# Reshaping a minibinder against a Fis family regulator

The target is a Fis family transcriptional regulator from Burkholderiaceae, or possibly one domain of it. The site is a largely helical surface, charged at one end, nonpolar in the middle and ending in a loop that carries a tryptophan.

Target sequence: MSRSKNVSTAPLPSASPQFLQRPLDEKTATEMALAHHLTFAACKSWAGTTRLVSELVRMVYLTFYVQCEGYGDTEIAQFANAEAALETCILRAGDDETCRISPVESALVEPILQQADTQLFLAPRQALIEAYQRLDRFLRSSNESPLPQLSM

Starting design, an 84-residue minibinder: MLSEEEIKEARKFFEEVAKPYLYFRRRAKGEYALELAEFFAEFILEVVRKNPELWEIFKEVASEYIPDFPDEFDEGFRRVEERR

The predicted pose of the binder on its target:
């Protein structure tokens, strides 16, 4: 059974195979999905910040990692396009806390948001836990991107 | 205080957050529906930051999209404020 920093070591009585093979409970999945949509809406508005755009980047990477676990069918190029769009927005903001994605940038992120919704409701807990662990390892690394290099 | 352009932008924003809330809310049942309302209320309180003009715009928009808004959303806000 998984020994993970991202998985609580205390409150679960056991991480049984049946529990890990089932999706998140509906409440948890709904709150996480709603949080993604609210963050996305905020990033398109005056309320957008570099912190919120960075949360969208984390969503893109998490969605990619869950797909690596076998859940999702988004083209790798779409992940790369979303990543590039959000990074461009952050660079455009510079030292300004305000960071607002453009309509073109939001259109590139939206397919990822849709797959993230599906994954949160349908992927087994084990796939989500492994994806969060990989995201945490990436964020602690010196790597620039978890996405594979794409041929031109 | 808010310009007409700022009001229009705020209205568009609140429409964009109300729609996903409504989508998920329609699938929620029982006590979970109230917890979702709390979650959404926390987000809205952060955005409006005690600005009464933004709050009024939100209520106007939410009323258009959430037919039972006063009862459901008031309960969510009450639960959030009791925790603070």
């Amino acid at each position: 059974m998984s020994r993970s920093k991202n998985v609580s070591t205390a409150p679960l009585p056991s991480a049984s195979p049946q529990f890990l093979q089932r999706p998140l409970d509906e409440k948890t999945a709904t709150e996480m999905a709603l949080a993604h949509h609210l963050t996305f809406a905020a990033c398109k508005s005056w309320a957008g910040t570099t912190r919120l755009v960075s949360e969208l980047v984390r969503m893109v990477y998490l969605t990619f990692y869950v797909q690596c676990e076998g859940y999702g069918d988004t083209e790798i190029a779409q992940f790369a396009n979303a990543e590039a769009a959000l990074e461009t927005c952050i660079l455009r903001a510079g030292d300004d806390e305000t960071c607002r994605i453009s309509p073109v940038e939001s259109a590139l992120v939206e397919p990822i948001l849709q797959q993230a919704d599906t994954q949160l409701f349908l992927a087994p807990r084990q796939a989500l836990i492994e994806a969060y662990q990989r995201l945490d390892r990436f964020l602690r690394s010196s790597n620039e991107s978890p996405l594979p290099q794409l041929s031109m | 205080m808010l310009s007409e352009e700022e009001i229009k932008e705020a209205r568009k924003f609140f429409e964009e957050v109300a729609k996903p809330y409504l989508y998920f809310r329609r699938r929620a049942k029982g006590e979970y529906a109230l917890e979702l309302a709390e979650f959404f209320a926390e987000f809205i309180l952060e955005v409006v930051r005690k600005n009464p003009e933004l709050w009024e715009i939100f209520k106007e928009v939410a009323s258009e999209y959430i037919p039972d808004f006063p009862d459901e959303f008031d309960e969510g806000f009450r639960r959030v404020e009791e925790r603070r």

The binder lays its first two helices along the target, from Glu26 and Lys27, past Leu34 and Leu38, to the loop at Trp46, which its third helix also reaches. All structures and effects on binding described here are computed predictions, not laboratory measurements. Every swap is in the binder, and each mutant is built on, and compared with, the best design so far.

## Phenylalanine 13 to valine, aspartate 71 to glutamate

Phe13, in helix 1, rests against target Ala41, Ala42, Ser45 and Trp46, while Asp71 in helix 4 has no lasting target contact. The mutant ranks far worse. Val13 still reaches the loop but leaves the alanines, and Glu71 stays off the interface. A short, beta-branched side chain probably suits both this surface and its own helix poorly.

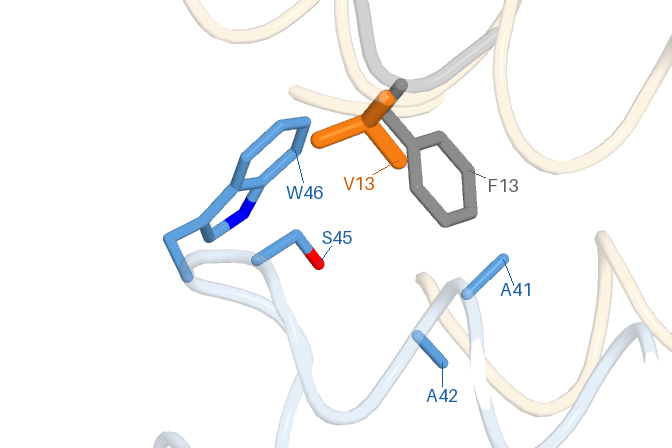
Phenylalanine 13 (gray) to valine (orange), with target Ala41, Ala42, Ser45 and Trp46 in blue. Here and below, any dashes link polar atoms that lie close in one sampled model; only those that persist from model to model count as bonds in the text.

## Glutamate 9 to proline, phenylalanine 13 to valine, leucine 36 to alanine

A turn before Phe13, Glu9 hydrogen-bonds to the backbone of target Trp46 and pairs with Arg100. Leu36, in helix 2, touches target Thr30 and Leu34. These swaps are predicted to impair binding severely, and the binder cannot be placed reliably. Proline may disturb helix 1 while the smaller side chains remove nonpolar surface.

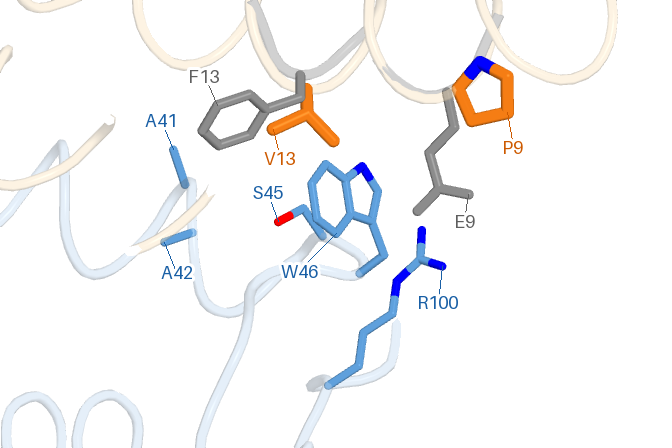
Phenylalanine 13 to valine and glutamate 9 to proline, near target Ala41, Trp46 and Arg100.

## Phenylalanine 13 to proline, phenylalanine 24 to alanine, leucine 54 to isoleucine

Farther along helix 1 from Phe13, Phe24 covers target Thr30, Ala33, Leu34, His37 and Phe121. Leu54, in helix 3, meets target Trp46. This mutant comes out far behind in the prediction, without a dependable docking. Losing both rings and putting proline inside a helix could each contribute.

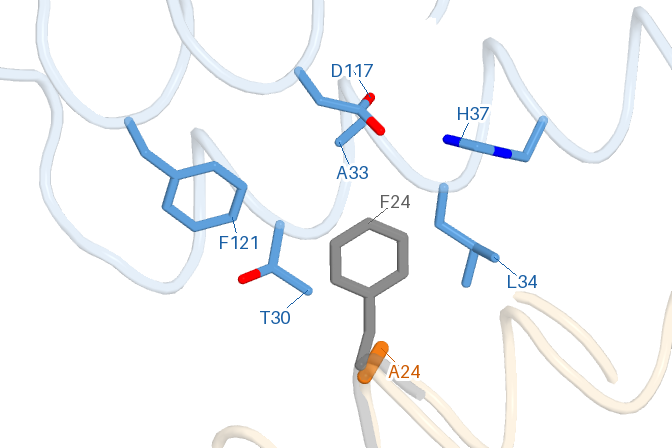
Phenylalanine 24 to alanine, overlaid on the earlier design's pose, with target Thr30, Leu34, His37 and Phe121.

## Phenylalanine 13 to leucine, tyrosine 32 to leucine

Phe13 sits at the loop end of the site. At the charged end, Tyr32 of helix 2 touches target Glu26 and Lys27 and hydrogen-bonds to Thr30. The ranking is essentially unchanged, so the starting design stays. Leu32 gives up target Thr30, and Leu13 keeps only Ser45 and Trp46, just as valine does. Lost alanine contacts therefore seem insufficient to explain the valine result; leucine's greater bulk and better fit to a helix may matter.

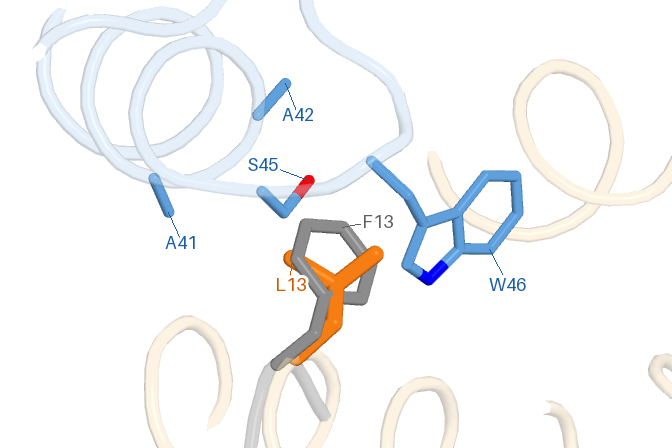
Phenylalanine 13 to leucine, beside target Ala41, Ala42, Ser45 and Trp46.

## Glutamate 16 to methionine, phenylalanine 24 to histidine, tyrosine 32 to tryptophan

Glu16 in helix 1 forms a salt bridge with target Lys44, while Phe24 and Tyr32 both touch target Thr30. The result is a much poorer predicted binder. Met16 lies against Lys44 without pairing its charge, His24 loses target Ala33 and His37, and Trp32 lacks the hydrogen bond. The missing salt bridge is a plausible cost, though no swap is isolated.

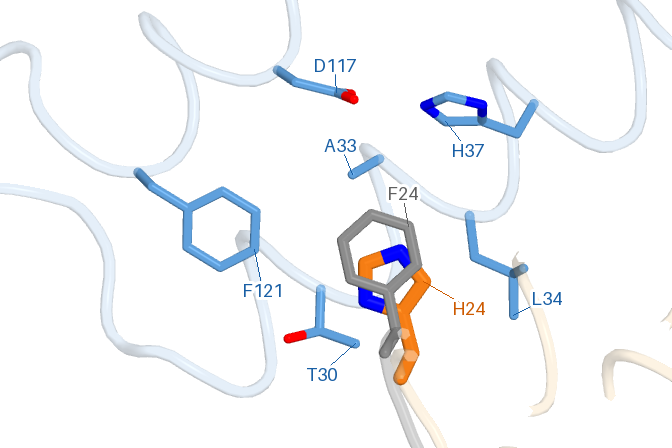
Phenylalanine 24 to histidine, among target Thr30, Ala33, Leu34, His37 and Phe121.

## Phenylalanine 13 to tyrosine, glutamate 35 to methionine, phenylalanine 40 to tyrosine

Phe13 faces the target's loop. In helix 2, Glu35 pairs with target Lys27 near the like-charged Glu31, and Phe40 leans on target Leu38. This combination ranks much worse, and its placement is uncertain. Both tyrosines bring hydroxyls to largely nonpolar surroundings, where they may lack hydrogen-bond partners.

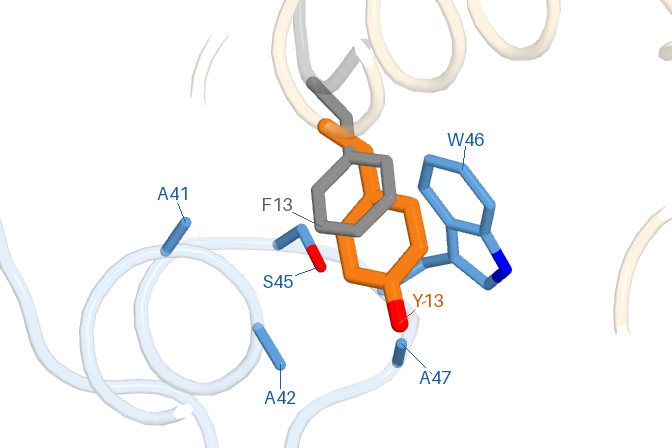
Phenylalanine 13 to tyrosine, superposed on the earlier design's pose, with target Ala41, Ala42 and Trp46.

## Phenylalanine 13 to valine, tyrosine 32 to aspartate, glutamate 35 to serine

Both ends of the interface change: Phe13 by target Trp46, and Tyr32 and Glu35 by target Lys27. The prediction puts the mutant far behind. Val13 now touches only target Ala41, Asp32 meets Lys27, and Ser35 hydrogen-bonds to Glu31. Valine's withdrawal from the loop is a likely contributor.

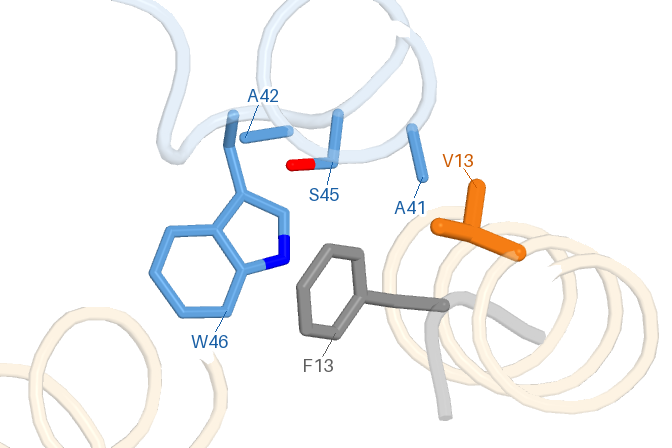
Phenylalanine 13 to valine, facing target Ala41, Ala42, Ser45 and Trp46.

## Tyrosine 32 to aspartate, phenylalanine 39 to leucine

Tyr32 contacts target Glu26, Lys27 and Thr30, and Phe39, two turns along helix 2, covers target Leu34 and Ala35. This pair is predicted to improve binding, and both swaps are kept. Asp32 lies against target Lys27, a compatible charge, and Leu39 touches Glu31 and Leu34. Binder Phe43 and Val47 newly reach target Ala42 and Ala47, respectively, suggesting that less bulk lets helix 2 settle along the site.

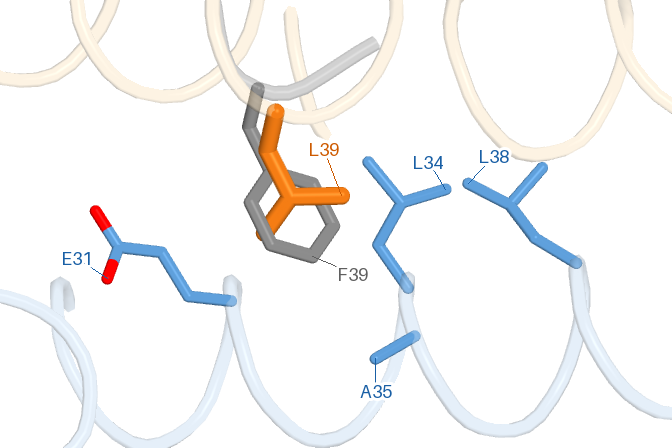
Phenylalanine 39 to leucine, with target Glu31, Leu34, Ala35 and Leu38.

## Glutamate 16 to leucine, phenylalanine 24 to methionine, glutamate 35 to aspartate

Glu16 and Glu35 pair with target Lys44 and Lys27, respectively, and Phe24 covers the patch around target Leu34. Against the new best design, the mutant ranks far worse. Asp35 preserves its salt bridge, but Leu16 only grazes the target, and Met24 loses target His37 and Phe121. The loss of either the charge at 16 or the ring at 24 could be responsible.

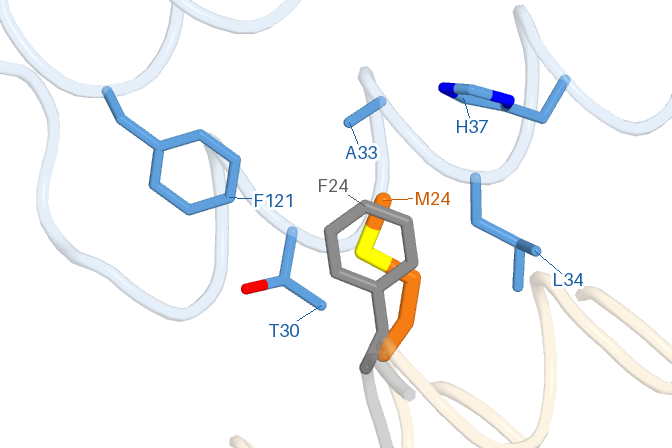
Phenylalanine 24 to methionine, near target Thr30, Leu34, His37 and Phe121.

## Proline 20 to leucine, alanine 28 to isoleucine, leucine 39 to valine

Pro20, within helix 1, touches target His37. Ala28, in the following loop, has no stable partner, and Leu39 meets target Glu31 and Leu34. The mutant comes out ahead in the prediction and becomes the best design so far. Leu20 adds target Leu38, Ile28 reaches Thr30, and Val39 keeps leucine's partners. Broader nonpolar coverage and a helix freed of proline may both help.

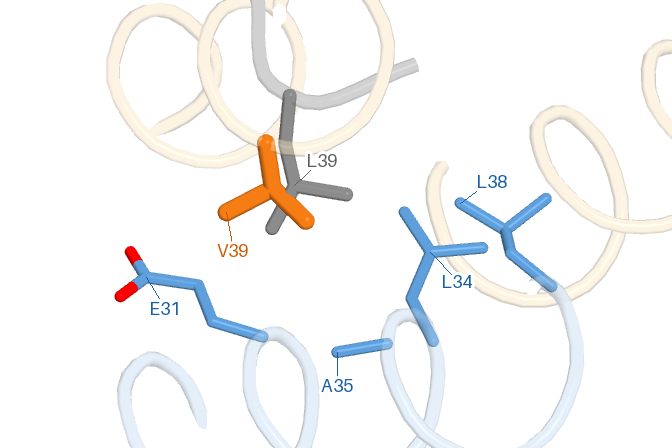
Leucine 39 to valine, opposite target Glu31, Leu34, Ala35 and Leu38.

## Phenylalanine 24 to histidine, glutamate 35 to serine

Phe24 now contacts target Thr30, Ala33, Leu34 and His37, and Glu35 still pairs with target Lys27. Predicted binding hardly moves, and neither swap is adopted here. His24 keeps the same neighbors, while Ser35 trades the salt bridge for a hydrogen bond to target Glu31. Relief of repulsion from Glu31 may offset the lost charge pair.

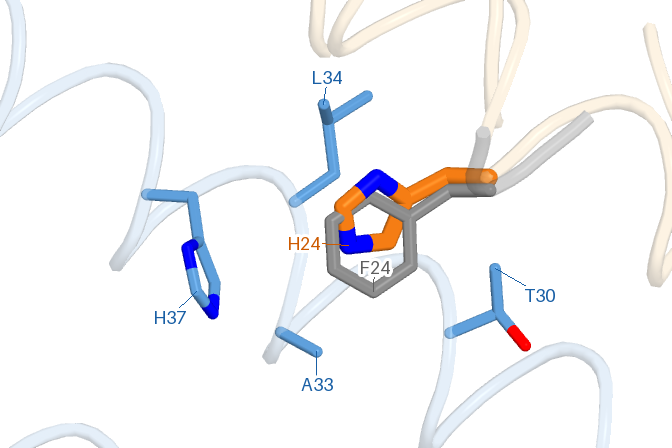
Phenylalanine 24 to histidine, against target Thr30, Ala33, Leu34 and His37.

## Phenylalanine 13 to valine, aspartate 32 to tyrosine

Phe13 spans target Ala41, Ala42 and the loop from Ser45 to Ala47, and Asp32 touches target Lys27. This is a far poorer predicted binder. The restored Tyr32 reaches only Lys27, Val13 holds only Ser45 and Trp46, and binder Leu20 loses target Leu38. Valine again looks ill-suited, although the reversion may share the cost.

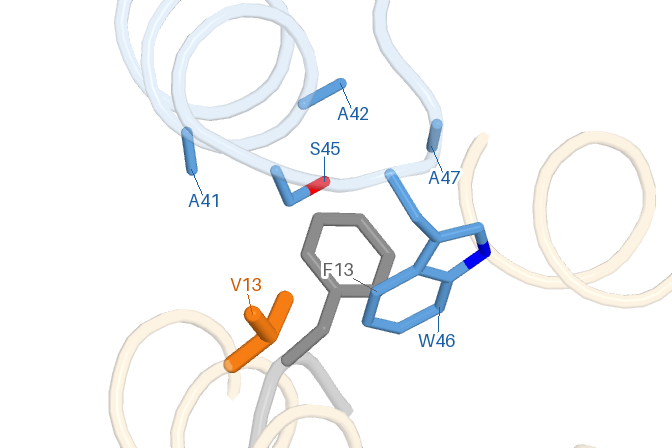
Phenylalanine 13 to valine, with target Ala41, Ala42, Ser45, Trp46 and Ala47.

## Phenylalanine 24 to lysine, phenylalanine 40 to glutamine, leucine 54 to tyrosine

The old side chains make nonpolar contacts around target Leu34, Leu38 and Trp46, respectively. Their replacement ranks much worse. Yet Lys24 gains a salt bridge to target Asp117, Tyr54 hydrogen-bonds to Trp46, and Gln40 still touches Leu38. The contacts alone do not explain the drop; stripping water from lysine and glutamine may cost more than the new bonds return.

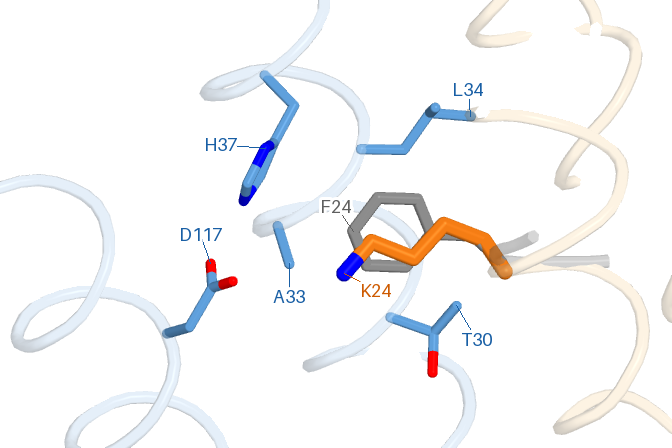
Phenylalanine 24 to lysine, alongside target Thr30, Leu34, His37 and Asp117.

## Glutamate 9 to methionine, phenylalanine 13 to tyrosine, phenylalanine 24 to threonine

Along helix 1, Glu9 engages target Trp46 and Arg100, Phe13 covers the loop, and Phe24 lies over target Leu34. The swaps are predicted to impair binding greatly, leaving no trustworthy pose. The hydroxyl at 13 is again suspect, as is a small, beta-branched residue replacing the ring at 24.

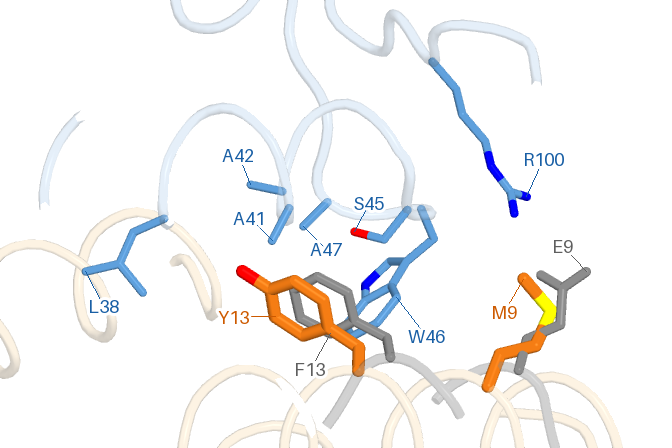
Phenylalanine 13 to tyrosine and glutamate 9 to methionine, near target Ala42, Trp46 and Arg100.

## Phenylalanine 24 to histidine, serine 63 to arginine, glycine 76 to alanine

Phe24 touches target Thr30, Ala33, Leu34 and His37, whereas Ser63 in helix 3 and Gly76 in helix 4 make no persistent target contact. The mutant ranks better, and all three swaps go forward. His24 retains those partners, Arg63 and Ala76 stay off the interface, and binder Glu9 loses its salt bridge to target Arg100. These contacts do not account for the gain. Alanine may steady helix 4, but it is not tested alone.

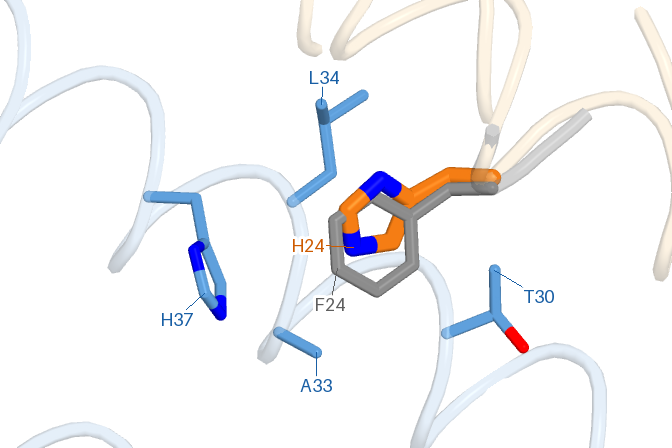
Phenylalanine 24 to histidine, surrounded by target Thr30, Ala33, Leu34 and His37.

## Leucine 20 to phenylalanine, tyrosine 21 to phenylalanine, isoleucine 28 to leucine

Leu20 rests on target His37 and Leu38, Tyr21 brushes target Leu34, and Ile28 meets target Lys27 and Thr30. In the prediction, this mutant falls far behind. Contacts at 21 and 28 are unchanged, but Phe20 loses Leu38, and binder His24 loses His37. The larger ring may crowd helix 1 out of its seat.

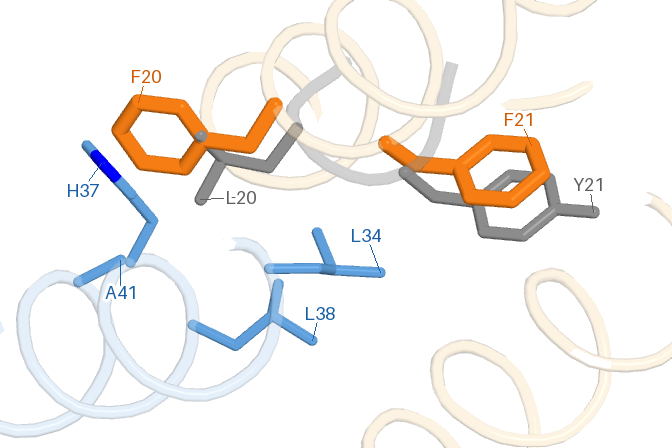
Leucine 20 and tyrosine 21 to phenylalanine, with target Leu34, His37, Leu38 and Ala41.

## Phenylalanine 13 to glutamine, isoleucine 28 to glutamine, phenylalanine 43 to tyrosine

Phe13 covers the target's loop, Ile28 sits by target Lys27 and Thr30, and Phe43 in helix 2 touches target Leu38 and Ala42. The mutant ranks far worse, with no reliable arrangement of the complex. Each swap adds polarity where a nonpolar side chain meets the target, which probably makes burial less favorable.

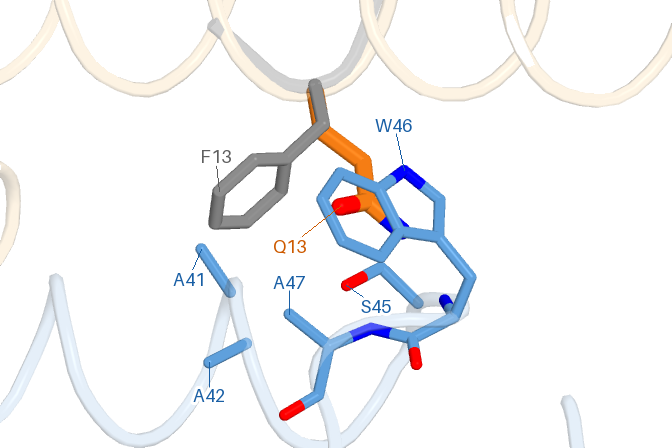
Phenylalanine 13 to glutamine, placed on the earlier design's pose, with target Ala41, Ala42 and Trp46.

## Glutamate 42 to alanine, leucine 54 to isoleucine, arginine 83 to glutamate

Leu54 touches target Trp46, while Glu42 in helix 2 and Arg83 in helix 4 have no regular target partner. The prediction comes out about level, so the best design so far stands. Ile54 keeps the tryptophan contact, and Ala42 and Glu83 remain uninvolved. Either aliphatic side chain appears adequate at 54.

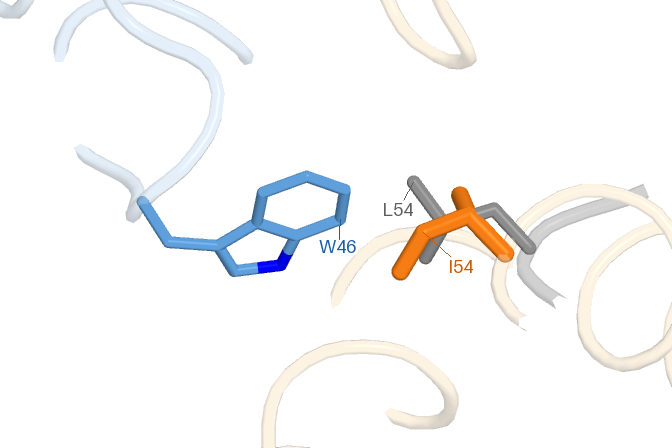
Leucine 54 to isoleucine, next to target Trp46.

## The resulting design and what the target wants

The overall best design carries Leu20, His24, Ile28, Asp32, Val39, Arg63 and Ala76. It ranks far better than the start, and its interface is predicted with confidence.

Final sequence: MLSEEEIKEARKFFEEVAKLYLYHRRRIKGEDALELAEVFAEFILEVVRKNPELWEIFKEVAREYIPDFPDEFDEAFRRVEERR

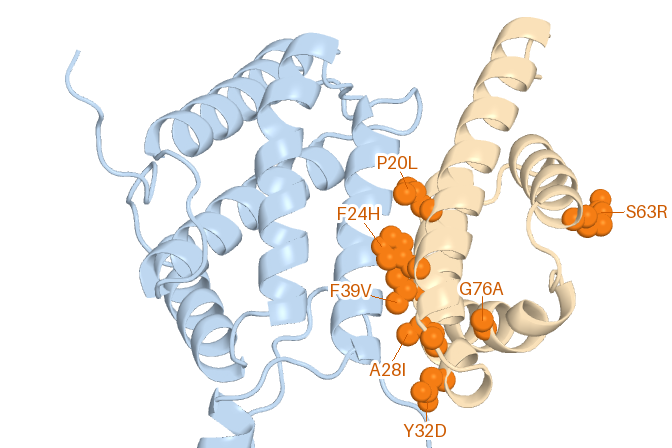
The whole final complex, with the target pale blue, the binder pale orange and side chains that differ from the start as orange spheres.

The predictions favor a nonpolar face along the target's helix and into its Trp46 loop. At the loop, they favor phenylalanine at binder position 13, supported by Ala10, Val47 and an aliphatic residue at 54. Leucine at 13 appears tolerated, but every mutant with valine, proline, tyrosine or glutamine there ranks far worse, always alongside other swaps.

In the middle, binder Val17, Leu20, Phe40 and Phe43 gather around target Leu38, while Leu36 and Val39 cover target Leu34. Moderate aliphatic side chains are favored at 20, 28 and 39, and a flat ring, histidine or phenylalanine, at 24. Combinations that put a bulky ring at 20 or polar groups at 40 or 43 are disfavored.

At the edges, the favored design sets acidic residues against target lysines: Glu16 by Lys44, and Asp32 and Glu35 by Lys27. Position 35 seems to accept serine, whereas both mutants lacking Glu16 rank far worse. Binder Arg27 and Glu46 add salt bridges to target Glu26 and Arg51. Overall, the predictions favor keeping such charge pairs at the rim and avoiding new polar bonds that come at the expense of the nonpolar center.